# Reading a nanobody interface with Secreted Protein

The target is Secreted Protein: MKPPVGSYVIDTRTGRLGIVMGHEGPYVQLRPYGGGREWDAEPSAVRHATQAERISVATAYANARSRGEVP

The starting nanobody, numbered sequentially rather than by an antibody scheme: QVQLQESGGGLVQPGGSLRLSCAASGFIILFYLMSWVRQAPGEGREWVSGIAGVTGETDYADSVKGRFTIARDNVKNTLYLLMDSLKSDDTAVYYCAKYDTGGYHGDLNLDYSWGQGTQVTVSS

Co-folded model of the target and the binder:
Amino acid sequence: MKPPVGSYVIDTRTGRLGIVMGHEGPYVQLRPYGGGREWDAEPSAVRHATQAERISVATAYANARSRGEVP
Amino acid sequence: QVQLQESGGGLVQPGGSLRLSCAASGFIILFYLMSWVRQAPGEGREWVSGIAGVTGETDYADSVKGRFTIARDNVKNTLYLLMDSLKSDDTAVYYCAKYDTGGYHGDLNLDYSWGQGTQVTVSS
Repeated sequence: MKPPVGSYVIDTRTGRLGIVMGHEGPYVQLRPYGGGREWDAEPSAVRHATQAERISVATAYANARSRGEVP
Repeated sequence: QVQLQESGGGLVQPGGSLRLSCAASGFIILFYLMSWVRQAPGEGREWVSGIAGVTGETDYADSVKGRFTIARDNVKNTLYLLMDSLKSDDTAVYYCAKYDTGGYHGDLNLDYSWGQGTQVTVSS
């Protein structure tokens, strides 16, 4: 079962949060929060991110931007 | 751009302790699998420890388990390796590594961005 486009997921191999961008062949295409290089994950290696995980990522991004550490 | 700067290495006696630091810039360490990898003279690179992205799970090579601790400070965007009970076998250059998950391969050597390293020498 493939998570819908726009879903927030965890790549369980790495613990990274990704946003589902599409499904090419057997893989799920994920984008990092805030943009950047996409990567492929097998459907069996992703799960929906929890609300706490989504909040943690969004907070870290906002803090990094306010410090000029990312665009 | 992505930069990783290791520090904190040095000369220590067996049984001693060190804390290695890796200051990261150009990316947010919470978003990535981060690792410490070491290379002794004349040997290949040996994975030492890793900390998962937002999930934060840690893992260690058997050779260091119970003696080394990986940690990070997400405010300072800095990765640490706390090394206790050091042995001569721990002598190596220690690298901070960011796992880049682009593309398929999953080869640690092809999929990591690396720092310049910091030398740890444990003299008997």

All structures and outcomes here are computed from predicted models of the interface, not measured.

## CDR2 and the target backbone

What does Gly53→Tyr/Thr55→Leu do in the binder's CDR2 loop? The pair is predicted to be severely damaging. Originally, Gly53 and Thr55 form backbone-to-backbone hydrogen bonds with target Thr14 and Gly15, respectively, and Thr55 rests against target Ile10. The variant cannot be placed reliably, perhaps because larger side chains keep the backbones apart.

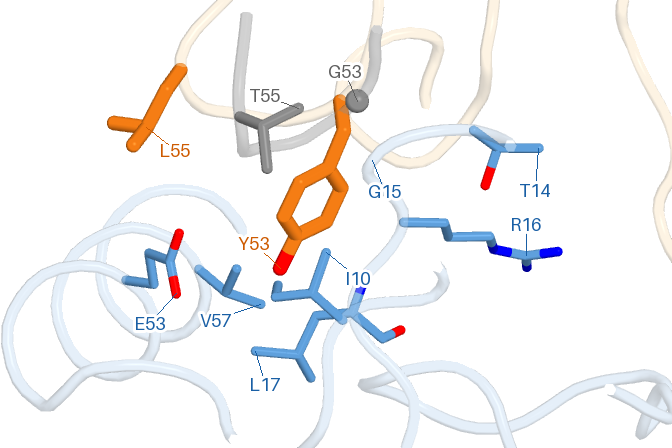
Gly53→Tyr/Thr55→Leu, with old side chains in gray, new ones in orange and target residues, including Ile10, Thr14 and Gly15, in blue. Each close-up shows one of several predicted models, with close polar atoms joined by dashes; the discussion ignores those that don't recur across predictions.

## CDR3 and CDR1 around target Arg16

How does the binder respond to Thr101→Gly in CDR3? The modelled interface improves, making this the best design so far. Threonine hydrogen-bonds to target Arg16 and leans on Trp39, whereas glycine only grazes Arg16. Lost contacts cannot explain the gain, but the binder also shifts, so a smaller, more flexible residue may let it settle better.

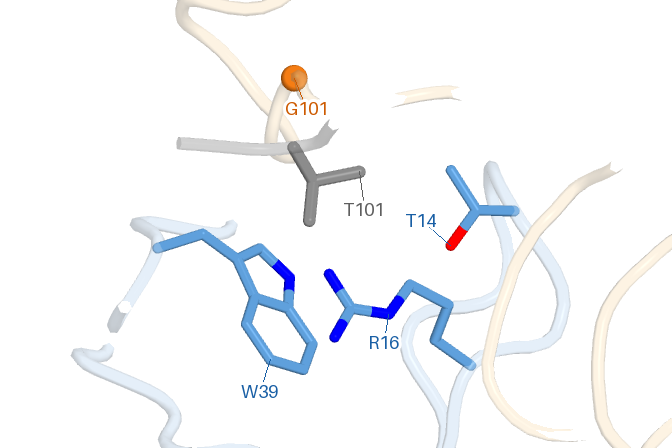
Thr101→Gly beside target Thr14, Arg16 and Trp39.

With Gly101 carried forward, what comes of Phe31→Leu/Tyr104→Asp, in CDR1 and CDR3? Predicted affinity is much lower. Leu31 keeps the backbone hydrogen bond to target Arg16 and the contact with Val57, but misses the target's Tyr33 and Tyr61 rings. Asp104 gives up packing against target Tyr27 and Glu42. Either loss could matter, and this step does not separate them.

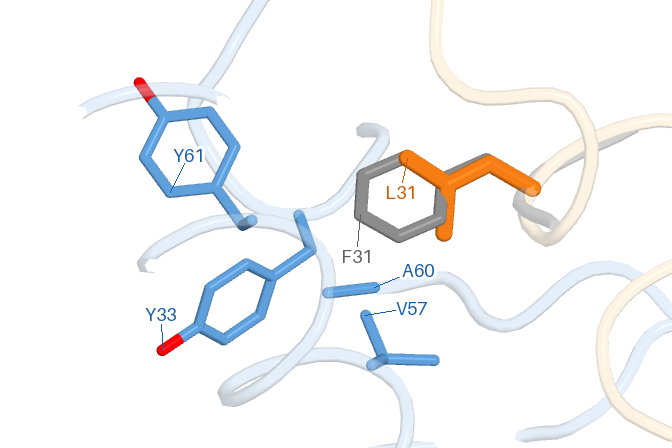
Phe31→Leu among target Tyr33, Val57, Ala60 and Tyr61.

What about Gly101→Asn, a polar side chain in CDR3? The modelled interaction gets weaker. Asparagine brushes target Arg13, Thr14, Arg16 and Trp39 without a firm contact, while binder Gly106 loses its backbone hydrogen bond to Arg13. As with threonine, a side chain here seems to cost more than it contributes.

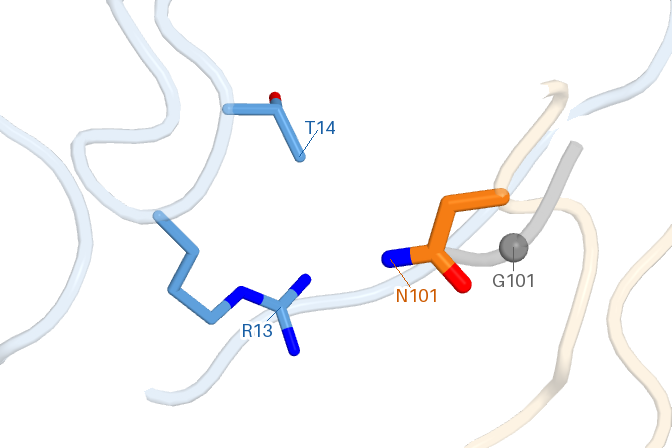
Gly101→Asn near target Arg13 and Thr14.

## Along the target's strands and helical surface

How does Val54→Trp fare in CDR2? The modelled interface deteriorates sharply. Valine bonds to target Gly15 through its backbone and fits against Glu53 and Val57 on the target's helical surface. Tryptophan yields no dependable binding arrangement, suggesting that its double ring is too large for this junction of strand and helix.

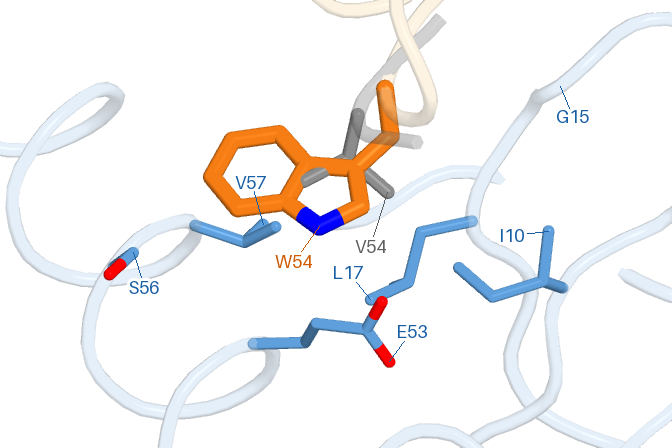
Val54→Trp with target Gly15, Leu17, Glu53 and Val57.

What follows from Gly103→Tyr/Tyr104→Ile in CDR3? Predicted affinity is far lower. Beforehand, the backbone of Gly103 hydrogen-bonds to target Arg13, and Tyr104 lies against target Tyr27 and Glu42. Afterward, the binder's position is uncertain. Losing a flexible glycine may reshape the loop, though either mutation could be responsible.

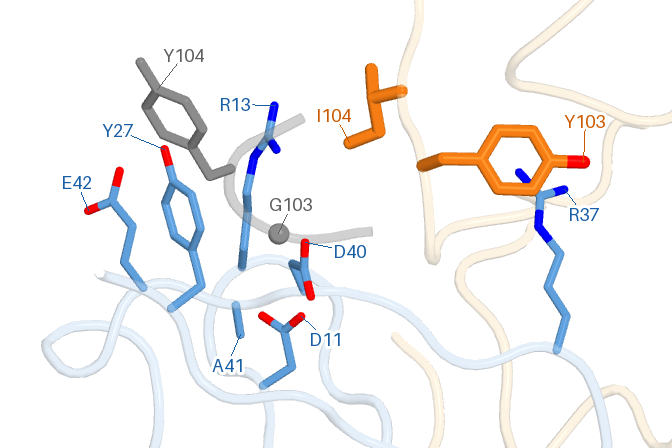
Gly103→Tyr/Tyr104→Ile laid onto the earlier design's pose, near target Arg13, Tyr27 and Glu42.

What happens to CDR1 with Ile28→Pro/Phe31→Leu? This step is predicted to be strongly damaging. Proline retains isoleucine's contacts with target Ala60 and Ala64 but loses Tyr61 and Val70, and leucine again misses target Tyr33 and Tyr61. Binder Thr55 also loses its contact with target Ile10 and its bond to Gly15. A smaller hydrophobic patch is a plausible cause.

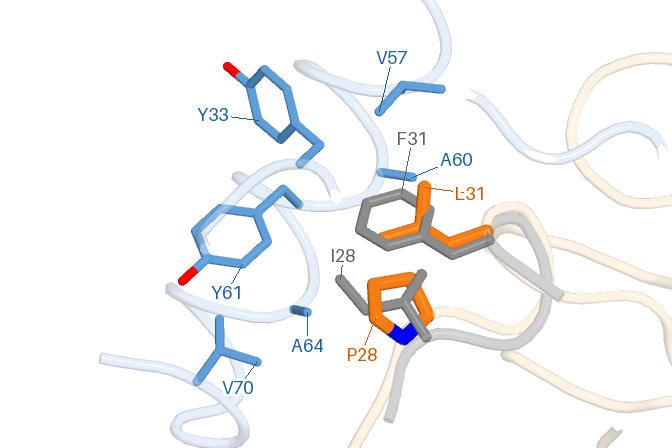
Ile28→Pro/Phe31→Leu facing target Tyr33, Val57, Tyr61, Ala64 and Val70.

Where does Thr55→Tyr in CDR2 leave the design? The modelled interaction becomes much weaker. Compact threonine sits against target Ile10 while bonding to the Gly15 backbone, but tyrosine gives no trustworthy placement of the binder. Its ring probably cannot fit at such close range.

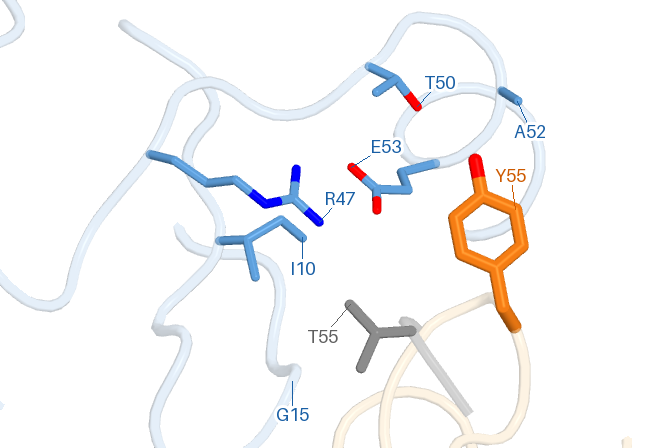
Thr55→Tyr superimposed on the earlier design's pose, with target Ile10, Gly15, Arg47 and Glu53.

## Around target Arg13, Thr14 and Arg16

What is the effect of Gly106→Leu in CDR3? It is predicted to be tolerated, with essentially no change, and is not carried forward. Glycine's backbone hydrogen bond to target Arg13 disappears, and leucine finds no lasting partner on the target. That bond therefore appears dispensable.

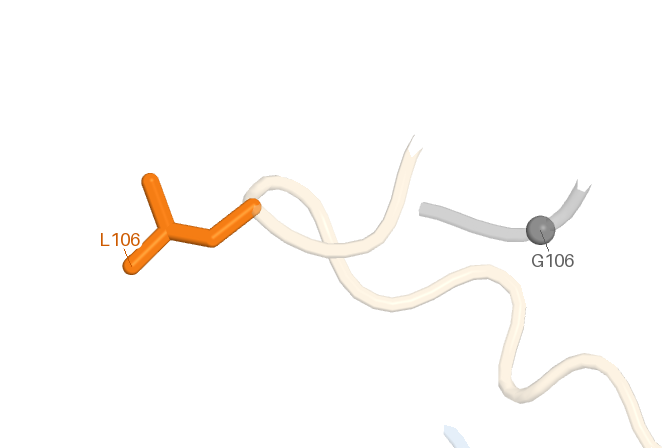
Gly106→Leu, with the old binder laid onto the new pose and no target residue close enough to draw.

How does Tyr99→Leu, near the start of CDR3, compare? Predicted affinity is higher, and Leu99 joins Gly101 in the best design so far. Tyrosine presses against target Thr14, whereas leucine only skims Thr14 and Arg16, and binder Gly106 again loses its bond to target Arg13. These contacts do not explain the improvement.

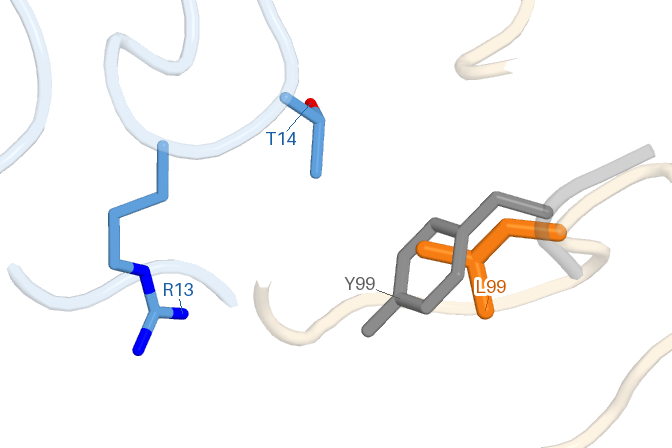
Tyr99→Leu next to target Arg13 and Thr14.

On this new background, what does Tyr32→Asp bring to CDR1? The modelled interface deteriorates. A salt bridge to target Arg16 replaces the ring's packing against that residue. Arg16 also gains a hydrogen bond to the backbone of binder Gly101 but loses the one to binder Phe31. The charge pair apparently does not repay the loss of the original CDR1 arrangement.

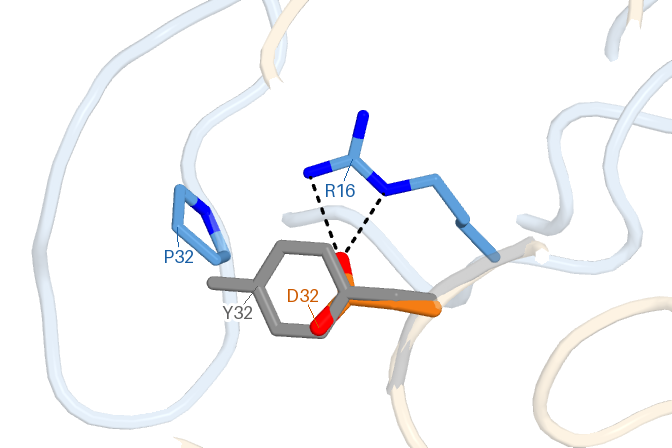
Tyr32→Asp alongside target Arg16 and Pro32.

## The CDR2 edge and the CDR3 glycines

What does Gly53→Tyr do by itself? It is predicted to be highly damaging. Glycine bonds directly to the backbone of target Thr14, while tyrosine leaves the complex without a reliable arrangement. This mutation thus needs no accompanying change at binder position 55 to do harm, probably because the close approach leaves little room for a side chain.

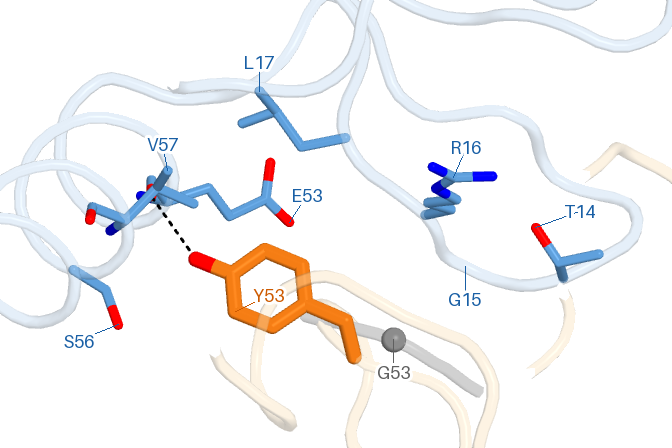
Gly53→Tyr with target Thr14, Gly15, Arg16 and Leu17.

How does Thr55→Gln/Gly101→Ile, spanning CDR2 and CDR3, turn out? The modelled interaction gets far weaker. Thr55 normally nestles against target Ile10 and Gly15, and Gly101 lightly meets target Arg16 and Trp39. The variant's placement is too uncertain to assign new contacts. Both positions have already proved sensitive, so either could account for the result.

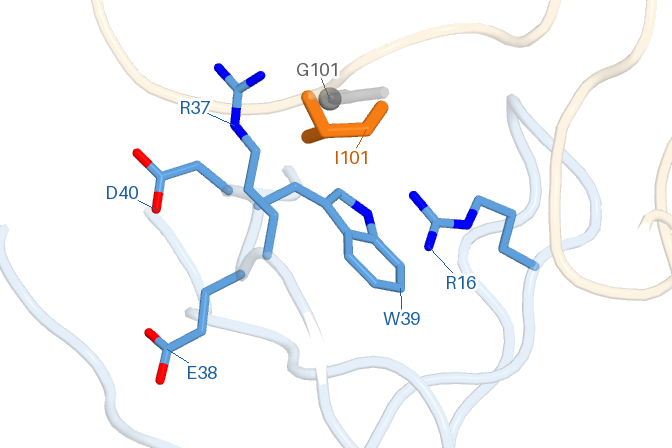
Gly101→Ile overlaid on the earlier design's pose, near target Arg16, Arg37 and Trp39.

What changes with Thr55→Phe? Predicted affinity drops steeply. The ring lies against target Glu53, abandoning threonine's contacts with Ile10 and Gly15. The backbone bonds from binder positions 53 and 55 both disappear, and new contacts elsewhere, including binder Ala52 against target Thr14, do not compensate. Together with the tyrosine variant, this suggests that a ring here disrupts the backbone pairing.

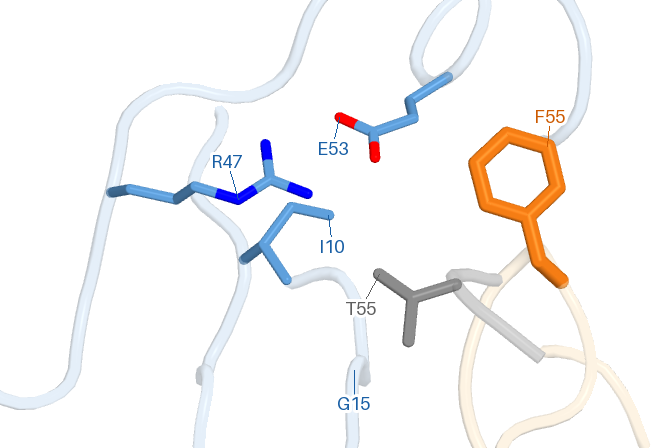
Thr55→Phe amid target Ile10, Gly15, Arg47 and Glu53.

How does CDR3 take Gly101→Leu/Gly102→Tyr? The modelled interface deteriorates greatly. The two glycines make only glancing contact with target Arg16, Trp39 and Asp40, yet replacing them leaves no credible docked position. Their value may lie in small size or backbone freedom, although the role of Gly102 is not isolated.

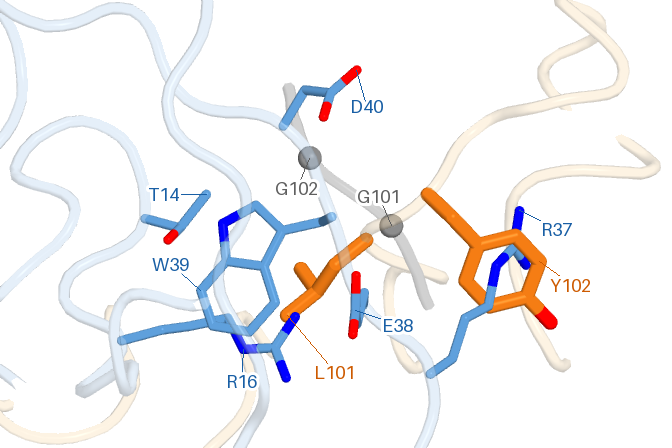
Gly101→Leu/Gly102→Tyr laid onto the earlier design's pose, beside target Arg16, Trp39 and Asp40.

What results from Gly53→Ile/Leu99→Ile, in CDR2 and CDR3? A much weaker interaction is predicted. Gly53 bonds to the backbone of target Thr14, and Leu99 brushes target Thr14 and Arg16, but the variant has no well-defined placement. Crowding at position 53 would fit the tyrosine result, though Ile99 may contribute.

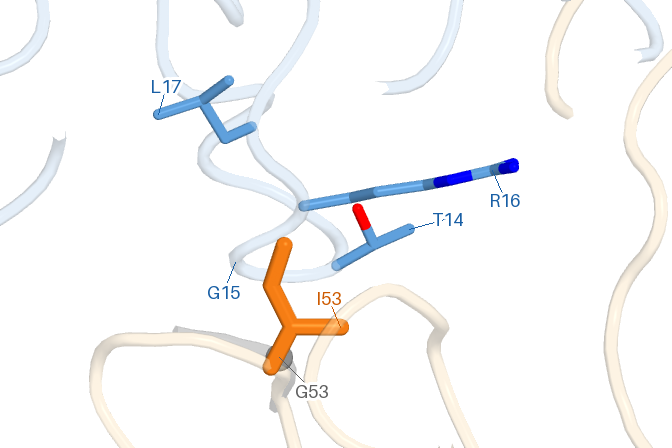
Gly53→Ile facing target Thr14, Gly15, Arg16 and Leu17.

## CDR3 beside target Arg13 and Arg37

What difference does Gly103→Gln make? Predicted affinity is lower. In the best design so far, Gly103 only grazes target Arg13 and Thr14, and glutamine makes no persistent contact. So small a contact change explains little, but glycine may permit a loop shape that glutamine disfavors.

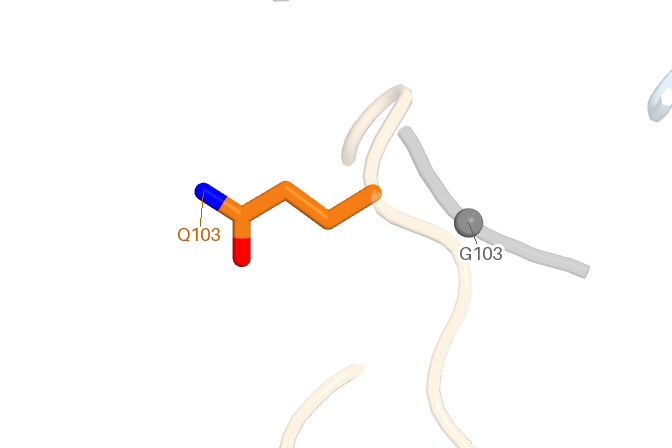
Gly103→Gln, with no target residue near enough to be shown.

How does the design fare with Leu33→Gln/Tyr104→Asp, in CDR1 and CDR3? The pair is predicted to be advantageous, and both mutations enter the best design so far. Gln33 touches target Thr14, as leucine does. Tyr104 by now rests against target Arg13 and hydrogen-bonds to it, and aspartate substitutes a salt bridge. Charge pairing may help, but neither mutation is tested alone. Asp104 forms no such bridge in the earlier variant with Leu31, so its role seems to depend on context.

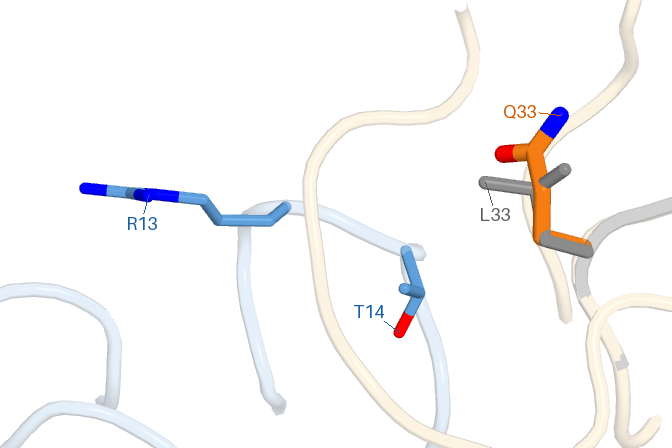
Leu33→Gln close to target Arg13 and Thr14.

With those mutations in place, what does Gly101→Pro do? The modelled interaction gets much weaker. Proline turns a light touch on target Trp39 into packing, but binder Gln33 loses contact with target Thr14, binder Asp100 its backbone bond to target Arg16, and binder Asp111 its salt bridge to target Arg37. Proline's constrained backbone probably bends the loop at its neighbors' expense.

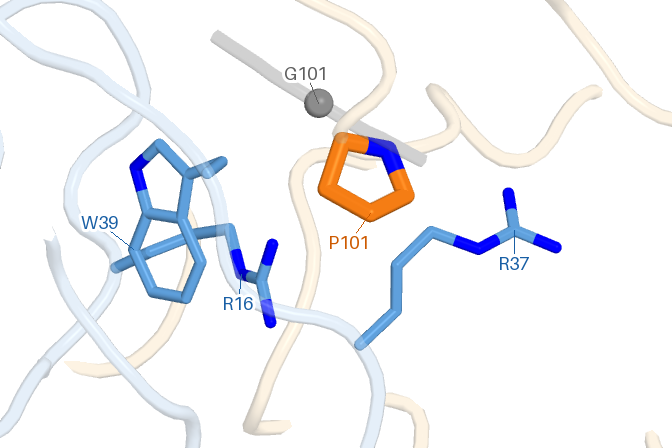
Gly101→Pro with target Arg16, Arg37 and Trp39.

## The whole interface

The best design overall carries Leu33→Gln/Tyr99→Leu/Thr101→Gly/Tyr104→Asp. Its interface is modelled with confidence, and its predicted affinity is much higher than the starting nanobody's.

Its sequence is: QVQLQESGGGLVQPGGSLRLSCAASGFIILFYQMSWVRQAPGEGREWVSGIAGVTGETDYADSVKGRFTIARDNVKNTLYLLMDSLKSDDTAVYYCAKLDGGGDHGDLNLDYSWGQGTQVTVSS

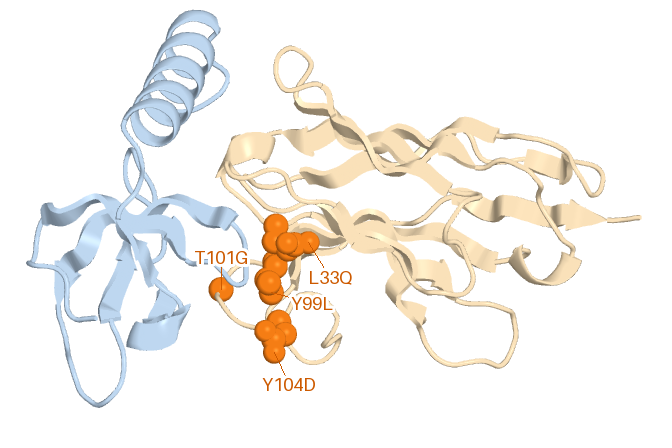
The final complex, with the target pale blue, the binder pale orange and side chains that differ from the start as orange spheres.

Against this target, the predictions favor a compact CDR2. Binder Gly53, Val54 and Thr55 pair with the backbone of target Thr14 and Gly15, while the two short, branched side chains fit against target Ile10, Glu53 and Val57. Every aromatic replacement tried at these three positions is predicted to be severely damaging.

In CDR1, the models favor hydrophobic and aromatic side chains: Ile28 and Phe31 around target Tyr61, and Tyr32 rather than aspartate against target Arg16. The evidence for positions 28 and 31 comes only from paired mutations. The same holds for Gln33, which is favored together with Asp104.

In CDR3, the predictions prefer leucine over tyrosine at 99 and glycine at 101 and 103, while 106 accepts leucine. The acidic Asp104 and Asp111 complement target Arg13 and Arg37. The changes to avoid, according to these models, are adding bulk to CDR2, trimming the CDR1 hydrophobic patch, and filling or stiffening binder position 101, even when the replacement makes a new contact of its own.